The starting design is a 75-residue helical minibinder, modelled against a bacterial lipocalin domain protein.

The target's sequence: MIELLDGINLEKYMGTWLEMARKPAFFQKTCKSAKAEYELEYEGSMPIIKVKNICTKENGEISQANGKARVKSPRALAVKFSIFMNIFNKPNYEIVYIDTNYQISIVGSPDKKYLWILSREILVKEQINSLLEIAKQRGFDTSDVIFDEY

The starting binder's sequence: EVERLLDLFDSGELTAEDLEALDEEEFVAFMKALDKFAKNASGDEIASAKEAAAKMDDSVQYDLTYYYQAYQYRR

In silico complex, binder last:
């Protein structure tokens, strides 16, 4: 009970998250698979999360997006990749589900338009489908989900 | 269409529907223009961007954030 209502442990959340599935972006087929690397930094006593999102394209090319995130509530971050995007640092990254061992995370935007299934390790399809069912119960439309290929 | 969306961005009248109507070429052109503006923005232009952003719906800010992330993958 308390773990579900308490904020996440930022240190445990840091590190590498593999994307297992996502709702489609506006422009299909940019990434065959993706992962996120989060590193905790501090400005004084304020935690800042360094974000590196890494895309493996279908042709094998690697590209990345670099940003920063700030904690906005116990289970929400404000992520930005440029000064003019999310200029007021509004929460746009909600942790919908996190397991007790910080091995699996379901993340969505507040309007439920964006969804990511994240894991420390590659999951089998049955596991991913179970996680998508959780997302569906939390109000996400999972009918159009794209599965990453590893 | 990109210049119209840039005007809407500058005035704070941009909507999520406007962004969602972009095709791929328009998306790249729009993000490139915003990226160039961000790199060259003066203090006054940043202040104006904050005023415009305060008028925008939250869904626009989600789209701009994750559109720009997608744009970075294409560079």

The binder's fifth helix makes most of the contacts, running from the target's Lys90, Asn92 and Tyr114 past Phe81 to the strands carrying Asn53 and Ala65. Its third and fourth helices cover a greasy stretch of the target, from Phe84 to Phe88. All structures and effects on binding described here come from computation, not experiment. Each mutant is compared with the template, the best design up to that point, and substitutions are always in the binder.

What happens with valine in place of Asp63 and arginine in place of Gln72? Computed binding goes down sharply, and the mutant cannot be placed reliably on the target. In the template, Asp63 forms a salt bridge with the target's Lys113 and a hydrogen bond to Tyr114, neither possible for valine. Gln72 bonds to the backbone of the target's Asn66, so either substitution could be responsible.

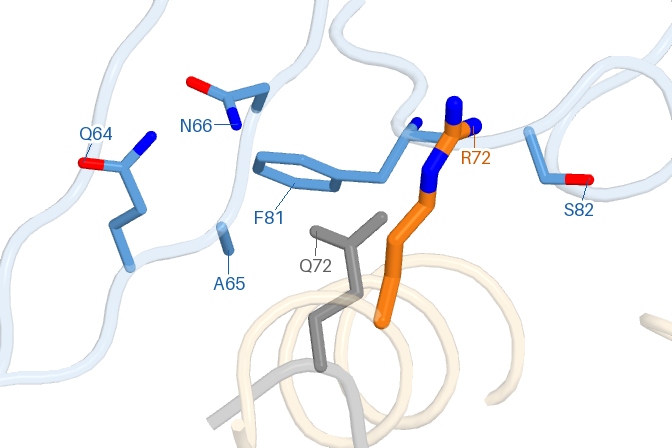
Arginine in place of Gln72, laid onto the template's pose near the target's Ala65 and Asn66, with the old side chain gray, the new one orange and target residues blue. Here and below, any dashes link polar atoms that lie close in one sampled model; the text goes by what most predictions agree on, which may be fewer bonds.

How about tyrosine in place of Gln61 and glutamine in place of Arg75? Predicted affinity is much higher, and this mutant becomes the template. Gln61 made a hydrogen bond to the backbone of the target's Asn86. Tyrosine lies against the target's Met85, Phe88, Lys90 and Asn92, bonding to Asn92 and the Lys90 backbone. Position 75 has no lasting contact either way, so the likelier cause is tyrosine, whose ring and hydroxyl suit this partly greasy, partly polar site.

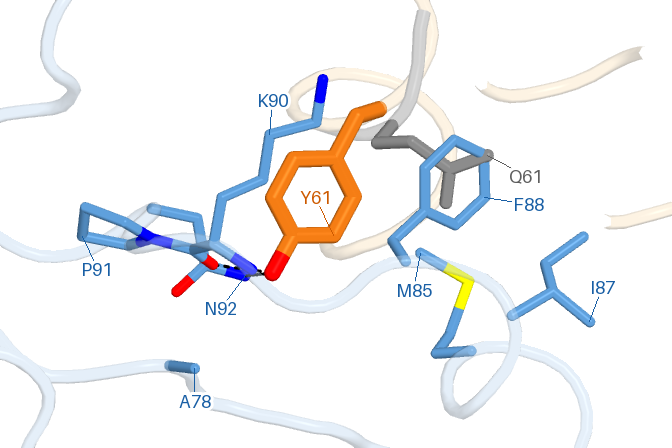
Tyrosine in place of Gln61, with the target's Met85, Phe88, Lys90 and Asn92.

What follows from glutamate in place of Lys50, isoleucine in place of Gln69 and tyrosine in place of Gln72? The predicted effect is negative. Position 50 still touches the target's Ile87, but isoleucine gives up the hydrogen bond to the target's Asn53, and tyrosine loses those to the backbone of Asn66 and Phe81. Losing these polar links plausibly explains the decline.

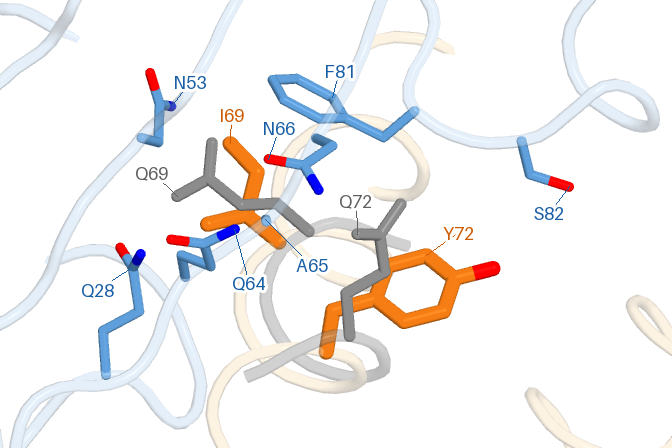
Isoleucine in place of Gln69 and tyrosine in place of Gln72, near the target's Asn53, Ala65 and Phe81.

What about valine in place of Thr65, lysine in place of Gln69 and glycine in place of Ala70? Computed binding hardly moves, and the template stays. Valine loses threonine's hydrogen bond to the target's Asn92, and glycine only grazes the target's Phe27. Lysine keeps the bond to the target's Asn53 and also reaches that Phe27, so gains and losses may cancel.

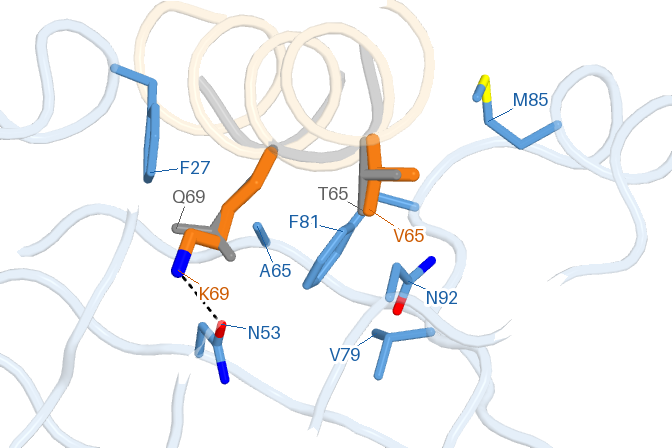
Lysine in place of Gln69 and valine in place of Thr65, with the target's Asn53, Phe81 and Asn92.

How does the binder fare with methionine in place of Leu6, proline in place of Tyr61 and phenylalanine in place of Tyr66? It underperforms badly in silico, with no trustworthy binding arrangement. Leu6 had no steady contact, and phenylalanine retains the ring that met the target's Tyr114 and Trp116. Proline is the main suspect, since it removes the tyrosine at 61 and can distort a helix.

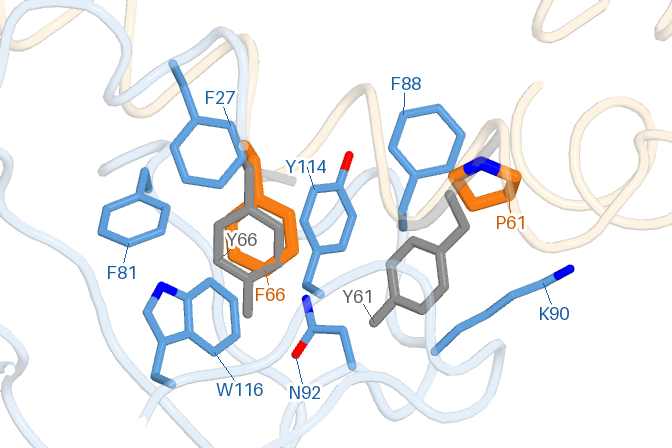
Phenylalanine in place of Tyr66 and proline in place of Tyr61, with the target's Phe88, Asn92, Tyr114 and Trp116.

What comes of histidine in place of Asp63 and tyrosine in place of Gln69? The mutant is expected to be a weaker binder. Histidine still bonds to the target's Tyr114 but lacks the salt bridge to Lys113. Tyrosine rests against the target's Asn53 without glutamine's hydrogen bond. Each ring costs a polar interaction, and either loss may matter.

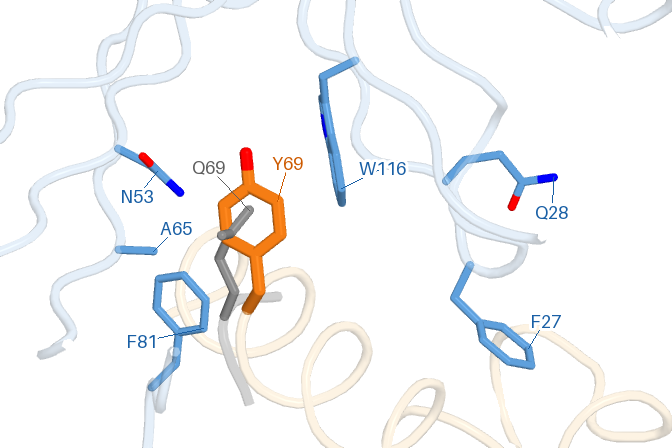
Tyrosine in place of Gln69, beside the target's Asn53, Ala65 and Phe81.

And threonine in place of Asp35, glycine in place of Lys50 and glutamate in place of Asp63? Predicted affinity is far lower. Glutamate keeps both links to the target's Lys113 and Tyr114, position 35 had little contact to lose, and glycine nearly lets go of the target's Ile87. The binder's Tyr61 also loses its bond to the target's Asn92. Glycine may loosen the fourth helix, but the contacts do not fully explain so large a drop.

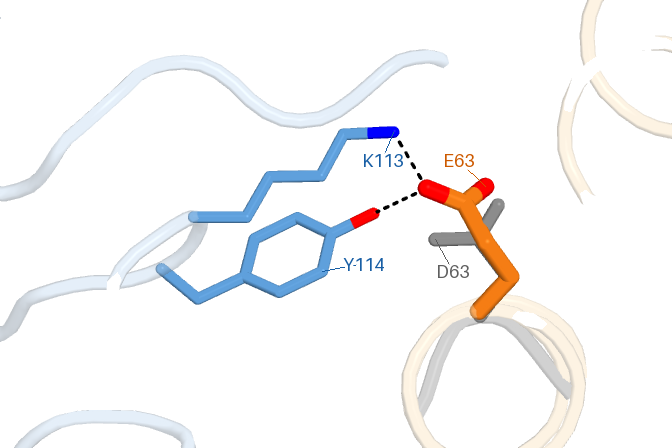
Glutamate in place of Asp63, with the target's Lys113 and Tyr114.

What is the effect of tyrosine in place of Phe9, alanine in place of Glu24 and glutamate in place of Tyr62? Computed binding goes down steeply. Tyr62 lay across the target's Asn92, Pro110, Asp111 and Tyr114. Glutamate bonds to the target's Ser109 but brings a negative charge close to Asp111, which probably repels it. Position 9 also trades packing against the target's Phe84 and Ile87 for a backbone hydrogen bond, while position 24 changes little.

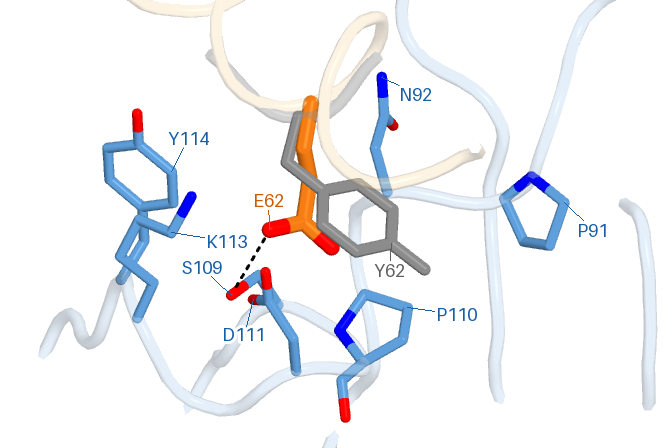
Glutamate in place of Tyr62, near the target's Ser109, Pro110 and Asp111.

What about aspartate in place of Tyr62, with tyrosines in place of Ala70 and Arg74? The predicted effect is strongly negative. Tyr70 touches the target's Ala25 and Phe27, and Tyr74 brushes Lys29. Aspartate bonds to the backbone of the target's Asp111 but, like glutamate, sets like charges side by side. Together, the two mutants suggest that an acid is poorly suited to position 62.

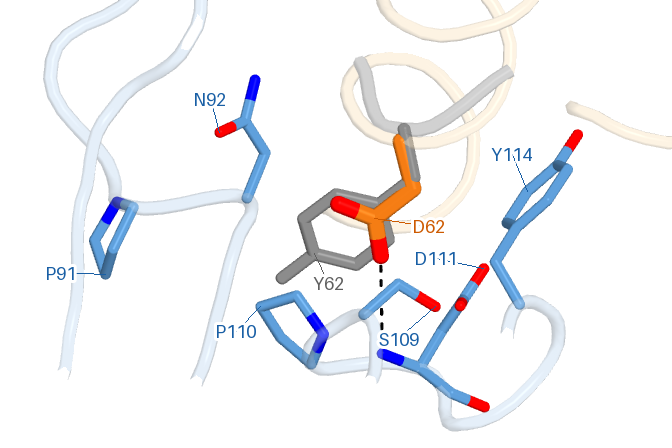
Aspartate in place of Tyr62, with the target's Asn92, Pro110 and Asp111.

What happens with tryptophan in place of Phe37, alanine in place of Tyr68 and phenylalanine in place of Tyr73? The mutant outperforms the template in silico and replaces it. Tryptophan extends from the target's Phe84 to Ile87, and phenylalanine keeps most of tyrosine's contacts along the target's strands. Alanine leaves the target's Ser82 and Met85, while the binder's Met31 now meets the target's Phe84 and its Asp35 bonds to Ser82. A smaller residue at 68 may let the third helix settle in, though no substitution can be credited alone.

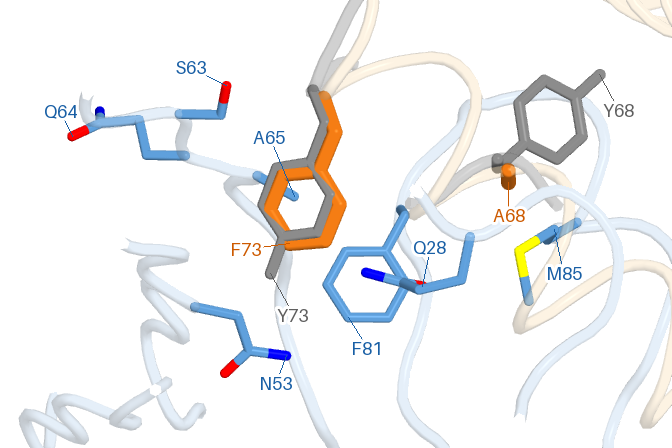
Phenylalanine in place of Tyr73 and alanine in place of Tyr68, with the target's Asn53, Ala65, Phe81 and Met85.

How about leucine in place of Asp10, glutamate in place of Ala47 and arginine in place of Tyr66? Computed binding goes up, making this the new template. Arginine keeps tyrosine's contacts with the target's Tyr114 and Trp116 and adds Ala25, and its flat, positive tip can suit aromatic neighbors. Positions 10 and 47 make no consistent contact, though they could act indirectly, so the source of the gain is uncertain.

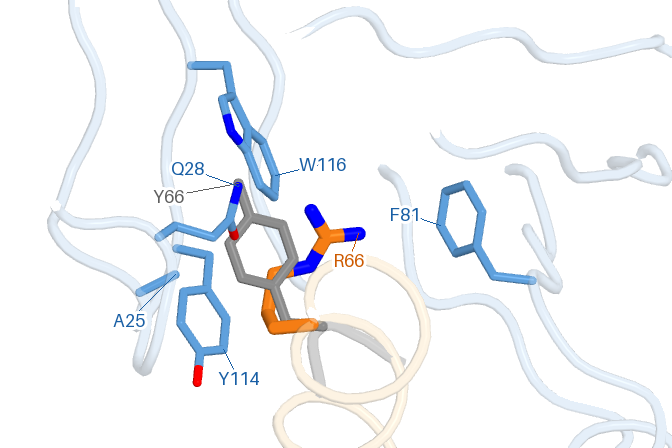
Arginine in place of Tyr66, with the target's Ala25, Tyr114 and Trp116.

What follows from glutamine in place of Glu24 and alanine in place of Leu64? Predicted affinity is much lower, and no dependable pose emerges. Glu24 touched the target's Phe27, which the similarly shaped glutamine might also do. Leu64 sat against the target's Phe84 and Phe88, so shrinking it to alanine is the more plausible cause.

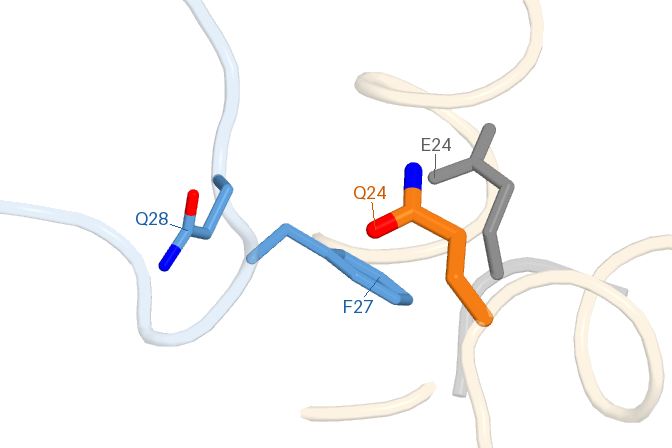
Glutamine in place of Glu24, near the target's Phe27 and Gln28.

And methionine in place of the binder's Phe27, alanine in place of Leu34 and tryptophan in place of Tyr61? The mutant is expected to be a far weaker binder. Methionine still meets the target's Phe27, and alanine its Phe84. Tryptophan keeps the bond to the target's Lys90 backbone but loses Asn92 altogether. That loss may count, as may the reduced hydrophobic bulk in the third helix.

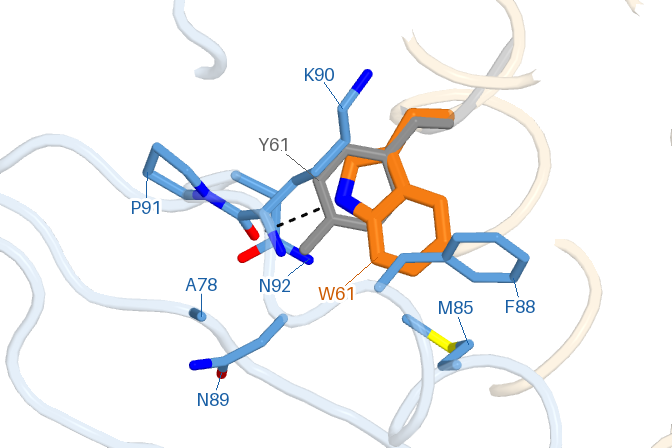
Tryptophan in place of Tyr61, with the target's Met85, Phe88, Lys90 and Asn92.

What comes of tyrosine in place of Leu34, lysine in place of Tyr62 and tyrosine in place of Arg66? The predicted effect is heavily negative, leaving the binder's position uncertain. Earlier templates carried Tyr66, which points toward the other substitutions. Tyr34 may crowd the target's Phe84, or lysine may poorly replace the ring that spanned the target's Ser109 to Asp111.

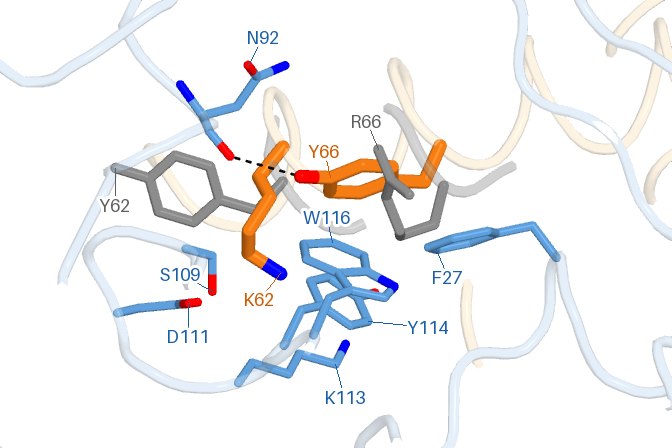
Tyrosine in place of Arg66 and lysine in place of Tyr62, with the target's Asp111, Tyr114 and Trp116.

How does the binder fare with methionine in place of Tyr62 and leucine in place of Tyr67? Predicted affinity is essentially unchanged, so the template is kept. Methionine touches the same target residues as Tyr62, and leucine retains the target's Phe26 while adding Phe27. Uncharged, hydrophobic bulk seems sufficient at both positions, even without a ring.

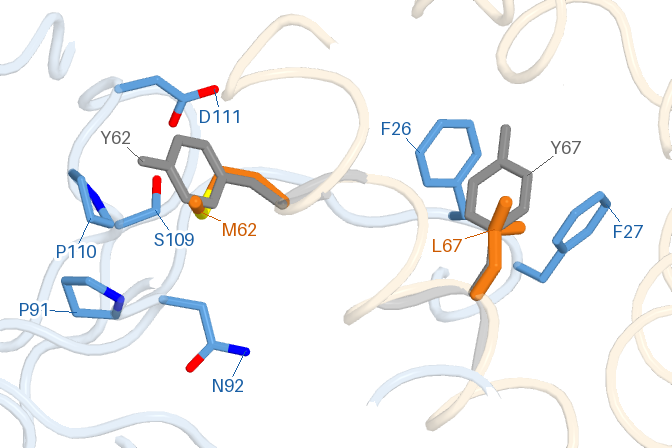
Methionine in place of Tyr62 and leucine in place of Tyr67, near the target's Phe26, Phe27 and Pro110.

What about phenylalanine in place of Ala38, with serines in place of Ala53 and Gln72? The mutant performs about like the template in silico and is not carried forward. Phenylalanine keeps the target's Phe84 and swaps Ile83 for Ile87, while Ser53 retains alanine's contacts. Ser72 loses the bond to the target's Phe81 backbone but keeps the one to Asn66, which may be enough.

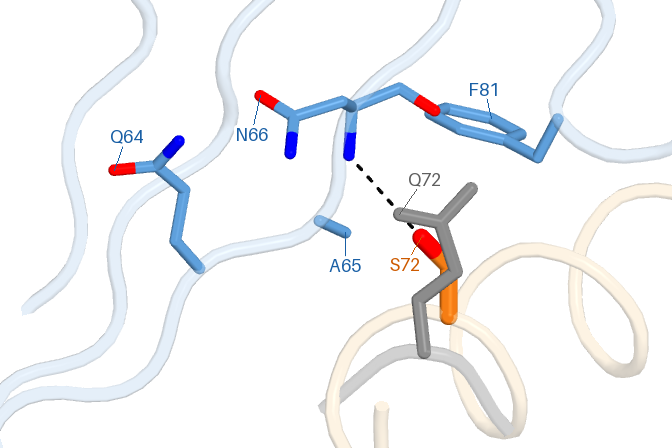
Serine in place of Gln72, with the target's Ala65, Asn66 and Phe81.

What is the effect of tyrosine in place of Asp58 and asparagine in place of Asp63? Computed binding goes down. Tyrosine still touches the target's Lys90, and asparagine still bonds to Tyr114, but the salt bridges to Lys90 and Lys113 both disappear. The missing charges are the likely reason, though their shares cannot be separated.

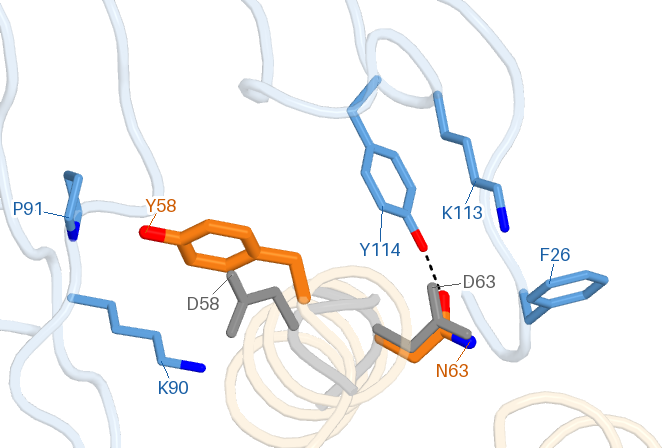
Tyrosine in place of Asp58 and asparagine in place of Asp63, with the target's Lys90, Lys113 and Tyr114.

What happens with serine in place of Ala53 and tyrosine in place of Arg66? The predicted effect is neutral, and the template stands. Serine keeps the target's Phe88 but not Ile87, and tyrosine keeps Tyr114 and Trp116 but not Ala25. This suggests that arginine alone does not account for the earlier gain.

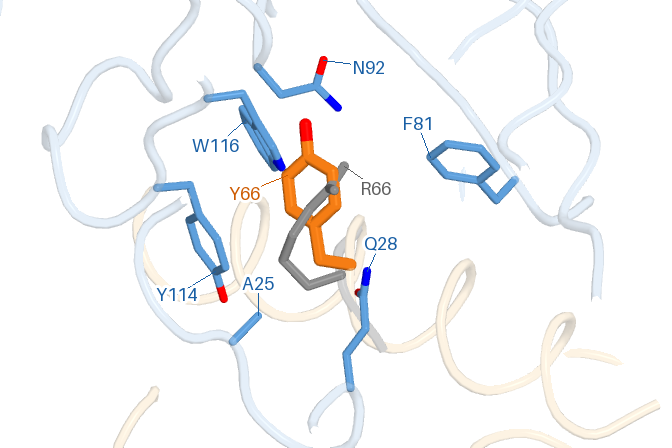
Tyrosine in place of Arg66, with the target's Ala25, Tyr114 and Trp116.

The best design overall is therefore the last template, expected to be a much stronger binder than the start, with a confidently modelled interface. It carries Leu10, Trp37, Glu47, Tyr61, Arg66, Ala68, Phe73 and Gln75.

Its sequence: EVERLLDLFLSGELTAEDLEALDEEEFVAFMKALDKWAKNASGDEIESAKEAAAKMDDSVYYDLTRYAQAYQFRQ

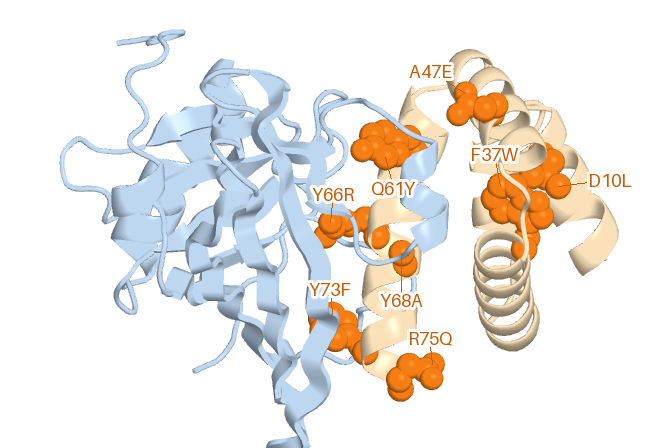
The final complex, with the target pale blue, the binder pale orange and side chains that differ from the start as orange spheres.

For this target, the predictions favor a fifth helix that combines packing with well-placed polar groups, although most evidence comes from combined substitutions. On the binder, they favor tyrosine at 61 against the target's Phe88, Lys90 and Asn92, tyrosine or methionine at 62, and arginine or tyrosine at 66 beside the target's Tyr114 and Trp116. They favor aspartates at 58 and 63 facing the target's Lys90 and Lys113, and side chains at 69 and 72 that bond to the target's Asn53 and Asn66 backbone. Hydrophobic residues at binder positions 9, 34, 37 and 64 cover the target's Phe84, Ile87 and Phe88, with a small residue accepted at 68 and an aromatic one at 73 along the target's strands.

The predictions argue against charge at binder position 62, especially an acid beside the target's Asp111, and against proline or tryptophan at 61. They also discourage replacing Asp63, giving up the hydrogen bond at 69, putting glycine at 50, or shrinking the leucines at 34 and 64.